Scientist: The target is the pilus assembly protein PilP from Shimia: MSDKTPKHVADQATTKGAMRQRNRLTLIGVMGNEKNPYALLMTTNRRILRVKLGDNTPGGRVAAIGKDTIVLNGGGRTTTLEIPG

The starting nanobody is: EVQLVESGGGLVQAGGSLRLFCAASGFTVSNSFMAWLRQAPGKRREWVADIFGRGLTYYADSVKDRFTISRDNAKNTVSLQMNSLKPEDTAIYFCARYRIFTGDDDTDIDSRYDYWGQGTQVTVSS

Modelled complex:
């Protein structure tokens, strides 16, 4: 539990689509204001999605959007993405 | 009106270098997600490099360590510095702007990019 999930090292070019969950998402921007934030996500097929709180994504439903983060809920799991770098 | 115009192509010997430029009008490149693509004779168009906000860059494995994408916000241009060129880099190079899709229900739309230019030819001789 002490080890970090390596979200900062999201691998765009070497990511394998070997699993059924091949919906890797990269958070590339957070925009809007505190009351109406939205996020920009890049999918594995190199599309950019604009999402807001409550939207469905390939990685789950958007549960929260922070300053440089997004939280996704799906399949009983919570995934937090951070802007790389 | 959105317009992208590529330039800087030409004939260069293997091992040489070339710098491509993409001049944008009708929008601000610093607020956009930009890419370079290329299409070799008889092949389909392939992605080469991205530049996103906050300076994030990504490269295809075939050009990593040889090509550098950059942006000049004052001139509203994107550039591609190409070093150690090989004959297999011969292609028409296109500058493109990513389309932004709303929600995860956007179906497979034929275009990941909403604009690109006419391209600039790069020919690398052996």
């Amino acid at each position: 539990m002490s080890d970090k999930t390596p979200k900062h090292v999201a691998d765009q070019a070497t990511t394998k689509g070997a699993m059924r969950q091949r919906n890797r998402l990269t958070l590339i921007g957070v925009m809007g204001n505190e009351k109406n934030p939205y996020a920009l996500l890049m999918t594995t097929n190199r599309r950019i999605l604009r999402v807001k709180l409550g939207d469905n994504t390939p990685g789950g439903r958007v549960a929260a959007i922070g300053k440089d983060t997004i939280v996704l809920n799906g399949g009983g799991r919570t995934t937090t993405l951070e802007i790389p770098g | 009106e959105v317009q992208l115009v590529e330039s800087g192509g030409g004939l260069v010997q293997a091992g040489g270098s070339l710098r491509l430029f993409c001049a944008a009008s009708g929008f601000t490149v610093s607020n956009s997600f930009m890419a370079w693509l290329r299409q070799a004779p008889g092949k389909r168009r392939e992605w080469v490099a991205d530049i996103f906000g906050r300076g994030l860059t990504y490269y295809a494995d075939s050009v990593k360590d040889r090509f550098t994408i950059s942006r000049d916000n004052a001139k509203n241009t994107v550039s591609l510095q190409m070093n150690s060129l090989k004959p297999e880099d011969t292609a028409i190079y296109f500058c493109a702007r990513y389309r932004i899709f709303t929600g995860d229900d956007d179906t497979d739309i034929d275009s990941r990019y909403d604009y690109w230019g006419q391209g600039t030819q790069v020919t690398v001789s052996s």

Colleague: All structures and outcomes here are computed predictions, with no measured affinities behind them.

Scientist: Numbering each chain sequentially, the first trial is R112L in the binder's CDR3. How does it fare?

Colleague: It ranks about the same, so the starting design stays. Arginine hydrogen-bonds to the backbone of target N45 and rests against target R46. Leucine cannot make that bond but touches target R47 as well as R46, which may compensate.

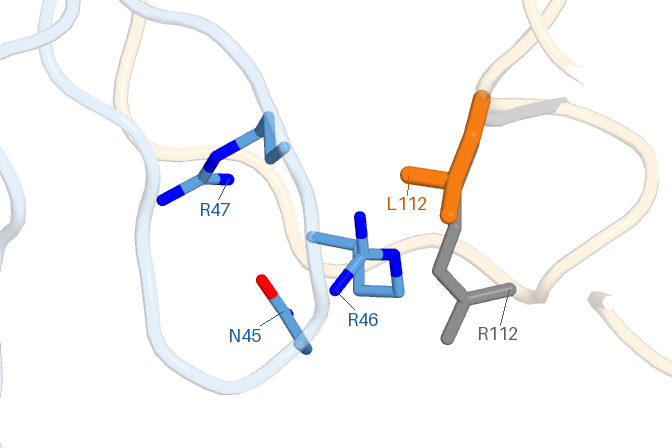
R112L beside target N45, R46 and R47, with the old side chain gray, the new one orange and target residues blue. Throughout, dashed lines are the polar contacts of just the one model drawn; the text counts only contacts that most of the models share.

Scientist: What about D104T, in the same loop?

Colleague: The ranking hardly moves, and the edit is dropped. Aspartate has no stable partner, while threonine reaches target N56 without evident benefit.

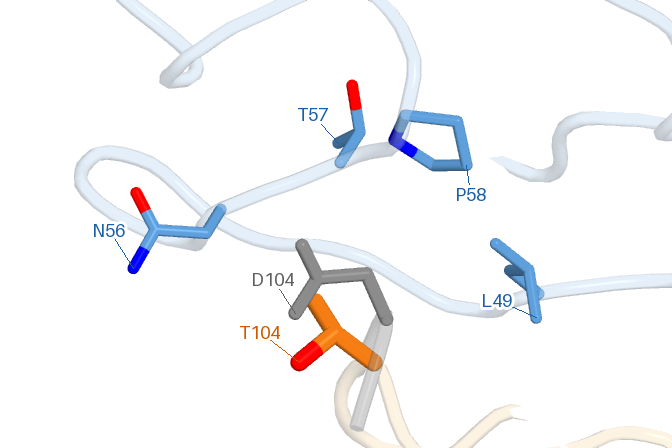
D104T with target L49, N56, T57 and P58.

Scientist: And F101Q+I109Q?

Colleague: The pair comes out roughly level and is not kept. Binder Q101 loses phenylalanine's contact with target L49, but its backbone still bonds to target I48 and R50. Binder 109 likewise retains its backbone bond to target R47. Such bonds can survive a change of side chain, which may explain the tolerance.

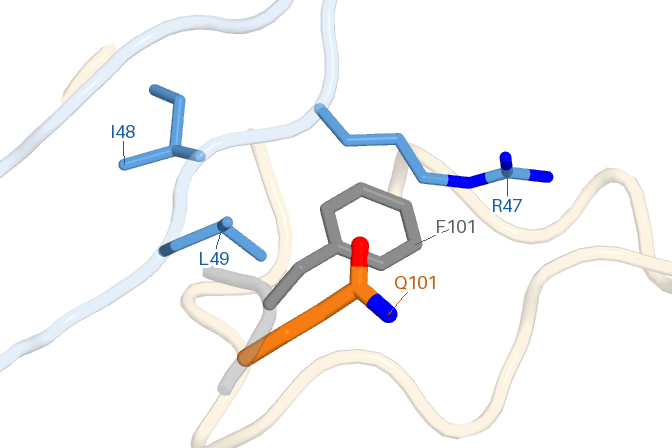
F101Q with target R47, I48 and L49.

Scientist: What does Y58N+Y59N do in CDR2?

Colleague: It makes no real difference, so we still have the starting design. Binder 58 goes from grazing target T26 and P84 to grazing target R46, and binder 59 has no lasting contact either way. Neither tyrosine seems to have much to lose.

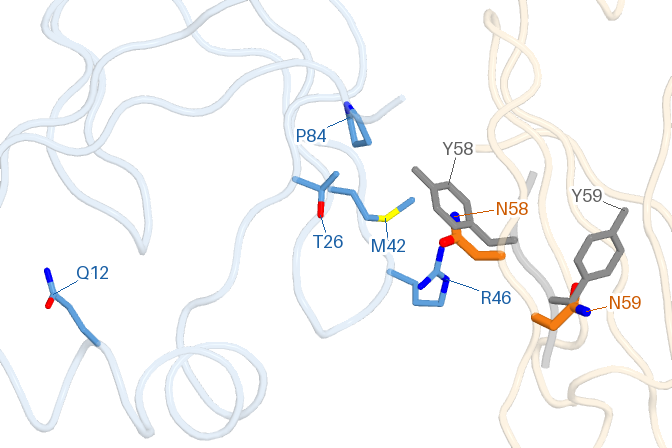
Y58N+Y59N with target T26, M42, R46 and P84.

Scientist: How about R112N?

Colleague: That ranks higher and becomes the best design so far. Asparagine keeps the hydrogen bond to the backbone of target N45 and adds bonds to the target's R46 backbone and R47. A short, neutral amide plausibly suits this arginine-rich patch better than another long, positive side chain.

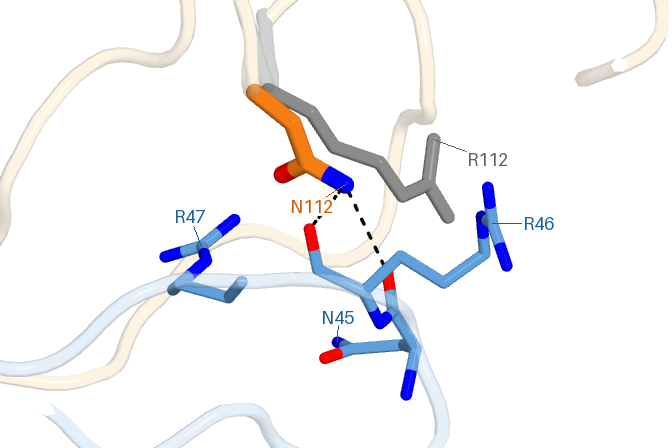
R112N with target N45, R46 and R47.

Scientist: Building on that, what does R99V do?

Colleague: It ranks lower, so binder R99 stays. Both side chains only brush target I48, and binder Y58 even gains a contact with target I28. The contacts don't explain the drop.

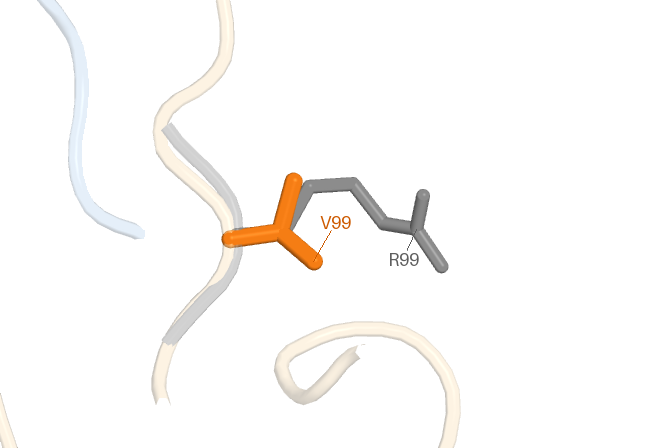
R99V, with no target residue near enough to draw.

Scientist: And D104Y?

Colleague: The rank is essentially unchanged, and aspartate stays. Tyrosine lies against target L49 and P58, where aspartate has no regular partner. As with threonine, adding contact from this position brings no clear reward.

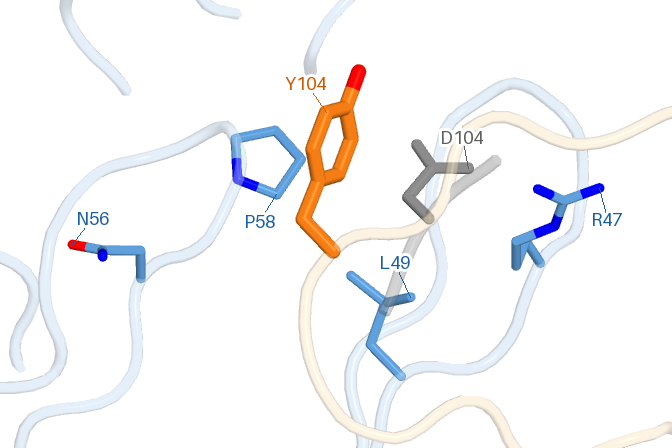
D104Y with target R47, L49, N56 and P58.

Scientist: What happens with S111E?

Colleague: The design ranks lower, and the edit is discarded. Serine lightly touches target R47, whereas glutamate makes no persistent contact. Placing a negative charge near an arginine does not guarantee a salt bridge.

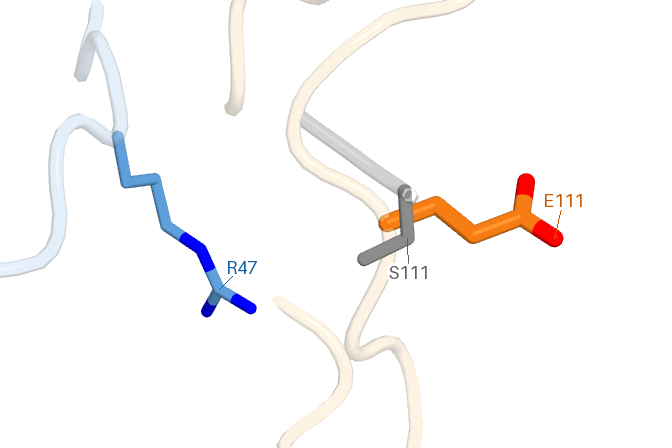
S111E with target R47.

Scientist: How does N112Y compare?

Colleague: It ranks far lower, so asparagine is retained. In place of its hydrogen bonds to target N45, R46 and R47, there is no reliable pose to inspect. A bulky, rigid ring may not fit here, though that is only an inference.

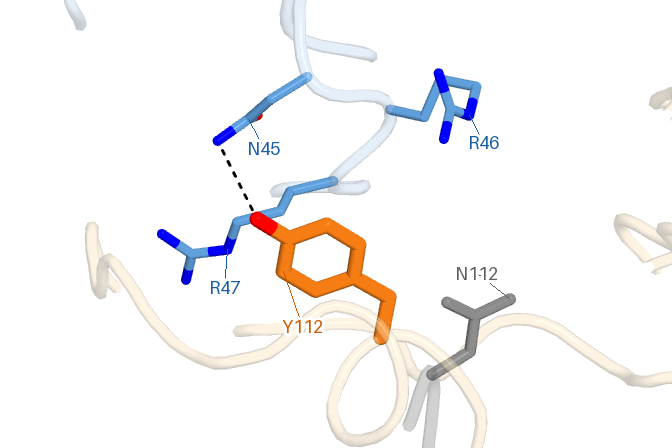
N112Y with target N45, R46 and R47.

Scientist: What about Y98N, near the start of CDR3?

Colleague: This ranks lower and is set aside. Tyrosine sits against target M42 and I48, while asparagine reaches only I48. The large ring probably covers that hydrophobic surface better than a small polar group.

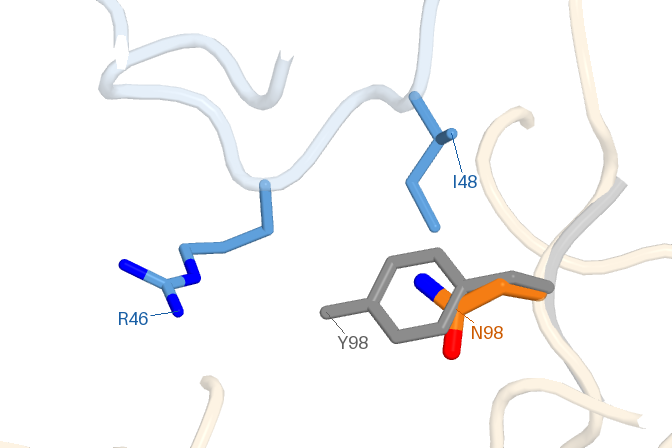
Y98N with target R46 and I48, the old binder laid onto the new pose.

Scientist: And D105S+D106T?

Colleague: It roughly ties with the best design so far, which stays. Binder 105 loses its salt bridge to target R47, and binder 106 goes from a backbone hydrogen bond to a faint touch on that arginine. These interactions appear dispensable.

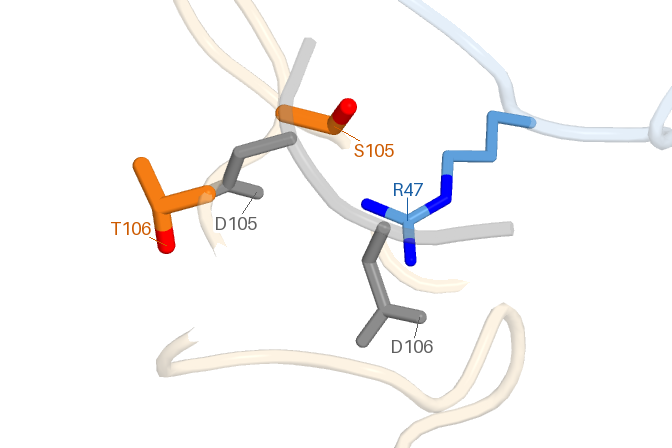
D105S+D106T with target R47, the old binder laid onto the new pose.

Scientist: What comes of F101L?

Colleague: Leucine ranks lower, so phenylalanine remains. The backbone bonds to target I48 and R50 persist, as does packing against R47, and leucine adds target L49. However, binder N112 loses its hydrogen bond to target R47. The cost may be indirect, since glutamine is tolerated here in the earlier paired edit, before binder N112 is present.

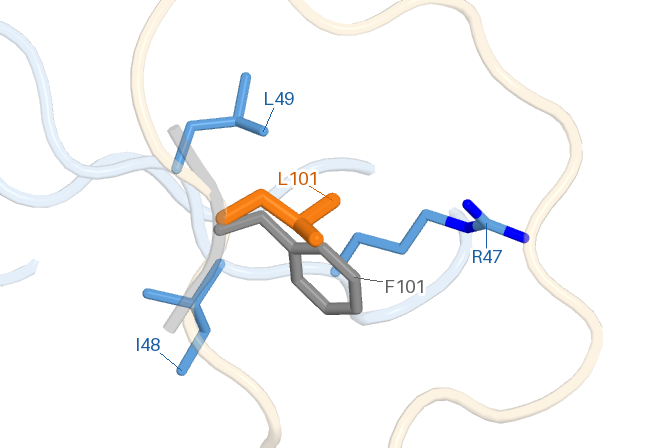
F101L with target R47, I48 and L49.

Scientist: How does F33L+T102E do, spanning CDR1 and CDR3?

Colleague: It ranks higher, and both edits carry forward. Binder L33 keeps phenylalanine's contacts with target I28, L40 and I48 but gives up M31. Where threonine only skims target R50, binder E102 lies along it and forms a salt bridge, and binder G103 gains a backbone bond to it. That charge pairing is a plausible cause, but neither edit is tested alone, so neither can take the credit.

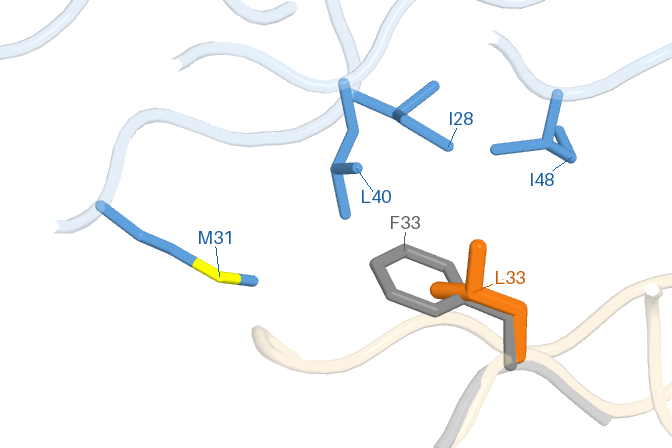
F33L with target I28, M31, L40 and I48.

Scientist: What about I100L in CDR3?

Colleague: The variant ranks lower and is dropped. Isoleucine leans on target R50, whereas leucine contacts target I48 instead. The side chains are the same size, so the position of the branch seems to matter.

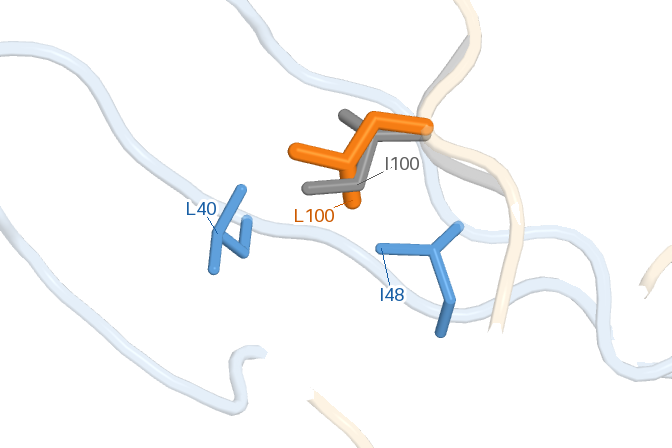
I100L with target L40 and I48, the old binder laid onto the new pose.

Scientist: And R99L+F101P?

Colleague: Together they rank far lower, and neither is kept. Binder 99 still only grazes target I48. Proline at binder 101 touches I48, but the backbone bonds to target I48 and R50 vanish, as does binder G103's bond to R50. Proline lacks an amide hydrogen and restricts the backbone, so it could disrupt pairing with this target strand. R99L may contribute too.

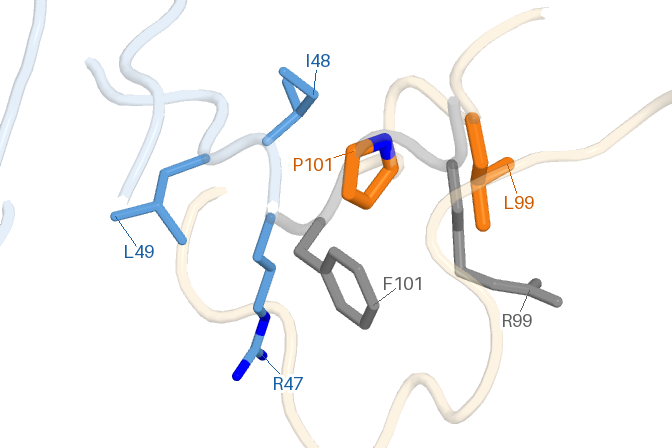
R99L+F101P with target R47, I48 and L49.

Scientist: Where does F101Y+N112Y land?

Colleague: Far lower, leaving the best design so far unchanged. No trustworthy pose emerges, so the fate of the bonds to target N45, R46, I48 and R50 is unknown. N112Y also ranks far lower alone, so this says little about F101Y.

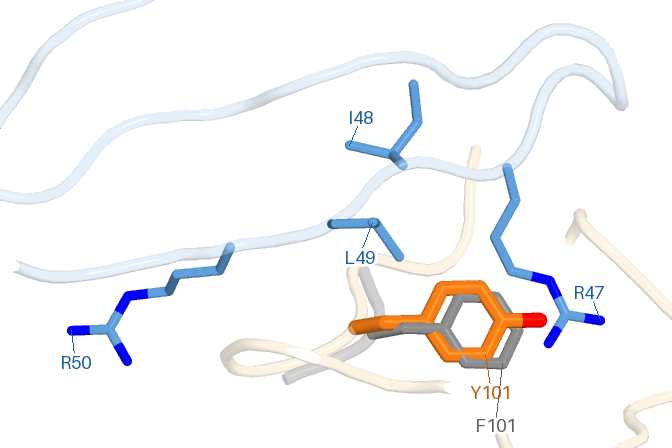
F101Y with target R47, I48, L49 and R50, the variant laid onto the earlier design's pose.

Scientist: What does Y58F do in CDR2?

Colleague: It ranks higher and is adopted. Tyrosine only brushes target T26, I28, M42 and P84, while phenylalanine settles against the last three. Removing the hydroxyl probably lets the ring enter this hydrophobic patch without burying a polar group.

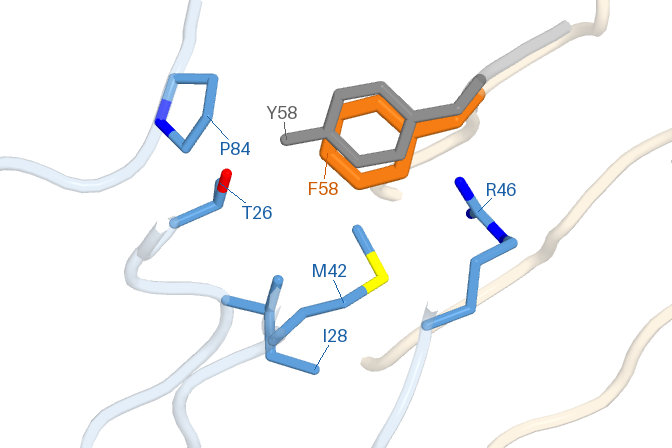
Y58F with target T26, I28, M42, R46 and P84.

Scientist: And N112R on that design?

Colleague: Restoring arginine ranks lower, so asparagine stays. Both bond to the backbone of target N45, and arginine adds packing against target R46 and R47. Yet binder F58 loses target I28 and P84, and binder I109 loses its backbone bond to target R47. The longer side chain may shift the binder at the expense of other contacts.

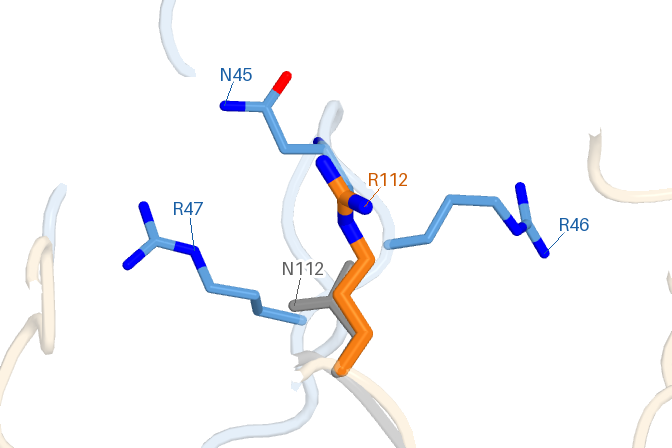
N112R with target N45, R46 and R47, the old binder laid onto the new pose.

Scientist: Which design is best overall?

Colleague: The one carrying F33L+Y58F+T102E+R112N, which ranks far higher than the start and has a confidently predicted interface: EVQLVESGGGLVQAGGSLRLFCAASGFTVSNSLMAWLRQAPGKRREWVADIFGRGLTFYADSVKDRFTISRDNAKNTVSLQMNSLKPEDTAIYFCARYRIFEGDDDTDIDSNYDYWGQGTQVTVSS

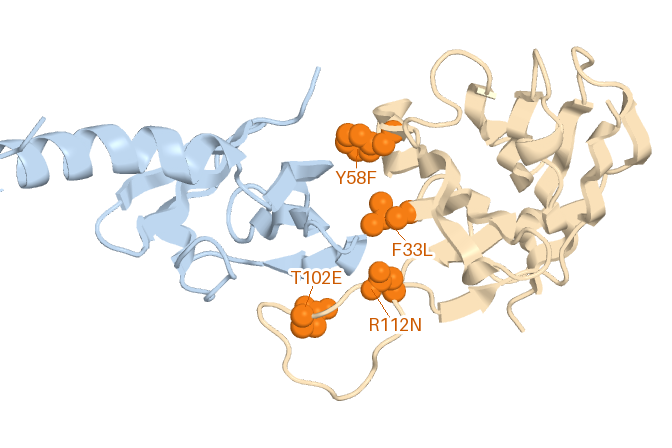
The whole final complex, with the target pale blue, the binder pale orange and the side chains of F33L+Y58F+T102E+R112N as orange spheres.

Scientist: So what does this target want from a binder?

Colleague: The predictions favor a CDR3 that pairs with a target strand, with the backbones of binder F101 and G103 bonding along target I48 to R50. Around that pairing, they favor isoleucine at binder 100 and a compact, neutral hydrogen-bonding side chain at binder 112, beside target N45.

They also favor nonpolar cover for target I28, L40, M42, I48 and P84, supplied by binder L33, F52, L56, F58 and Y98. Charges are matched as well: binder E102, which arrives together with L33, meets target R50. Binder D50 and W47 engage target R46, and binder R54 pairs with target D68, although no trial varies these positions.

The predictions count most heavily against tyrosine at binder 112 and the pair containing proline at binder 101. They also disfavor arginine at binder 112, leucine at 100 or 101, asparagine at 98, valine at 99 and glutamate at 111. Extra side-chain contact from binder 104 offers no clear predicted gain.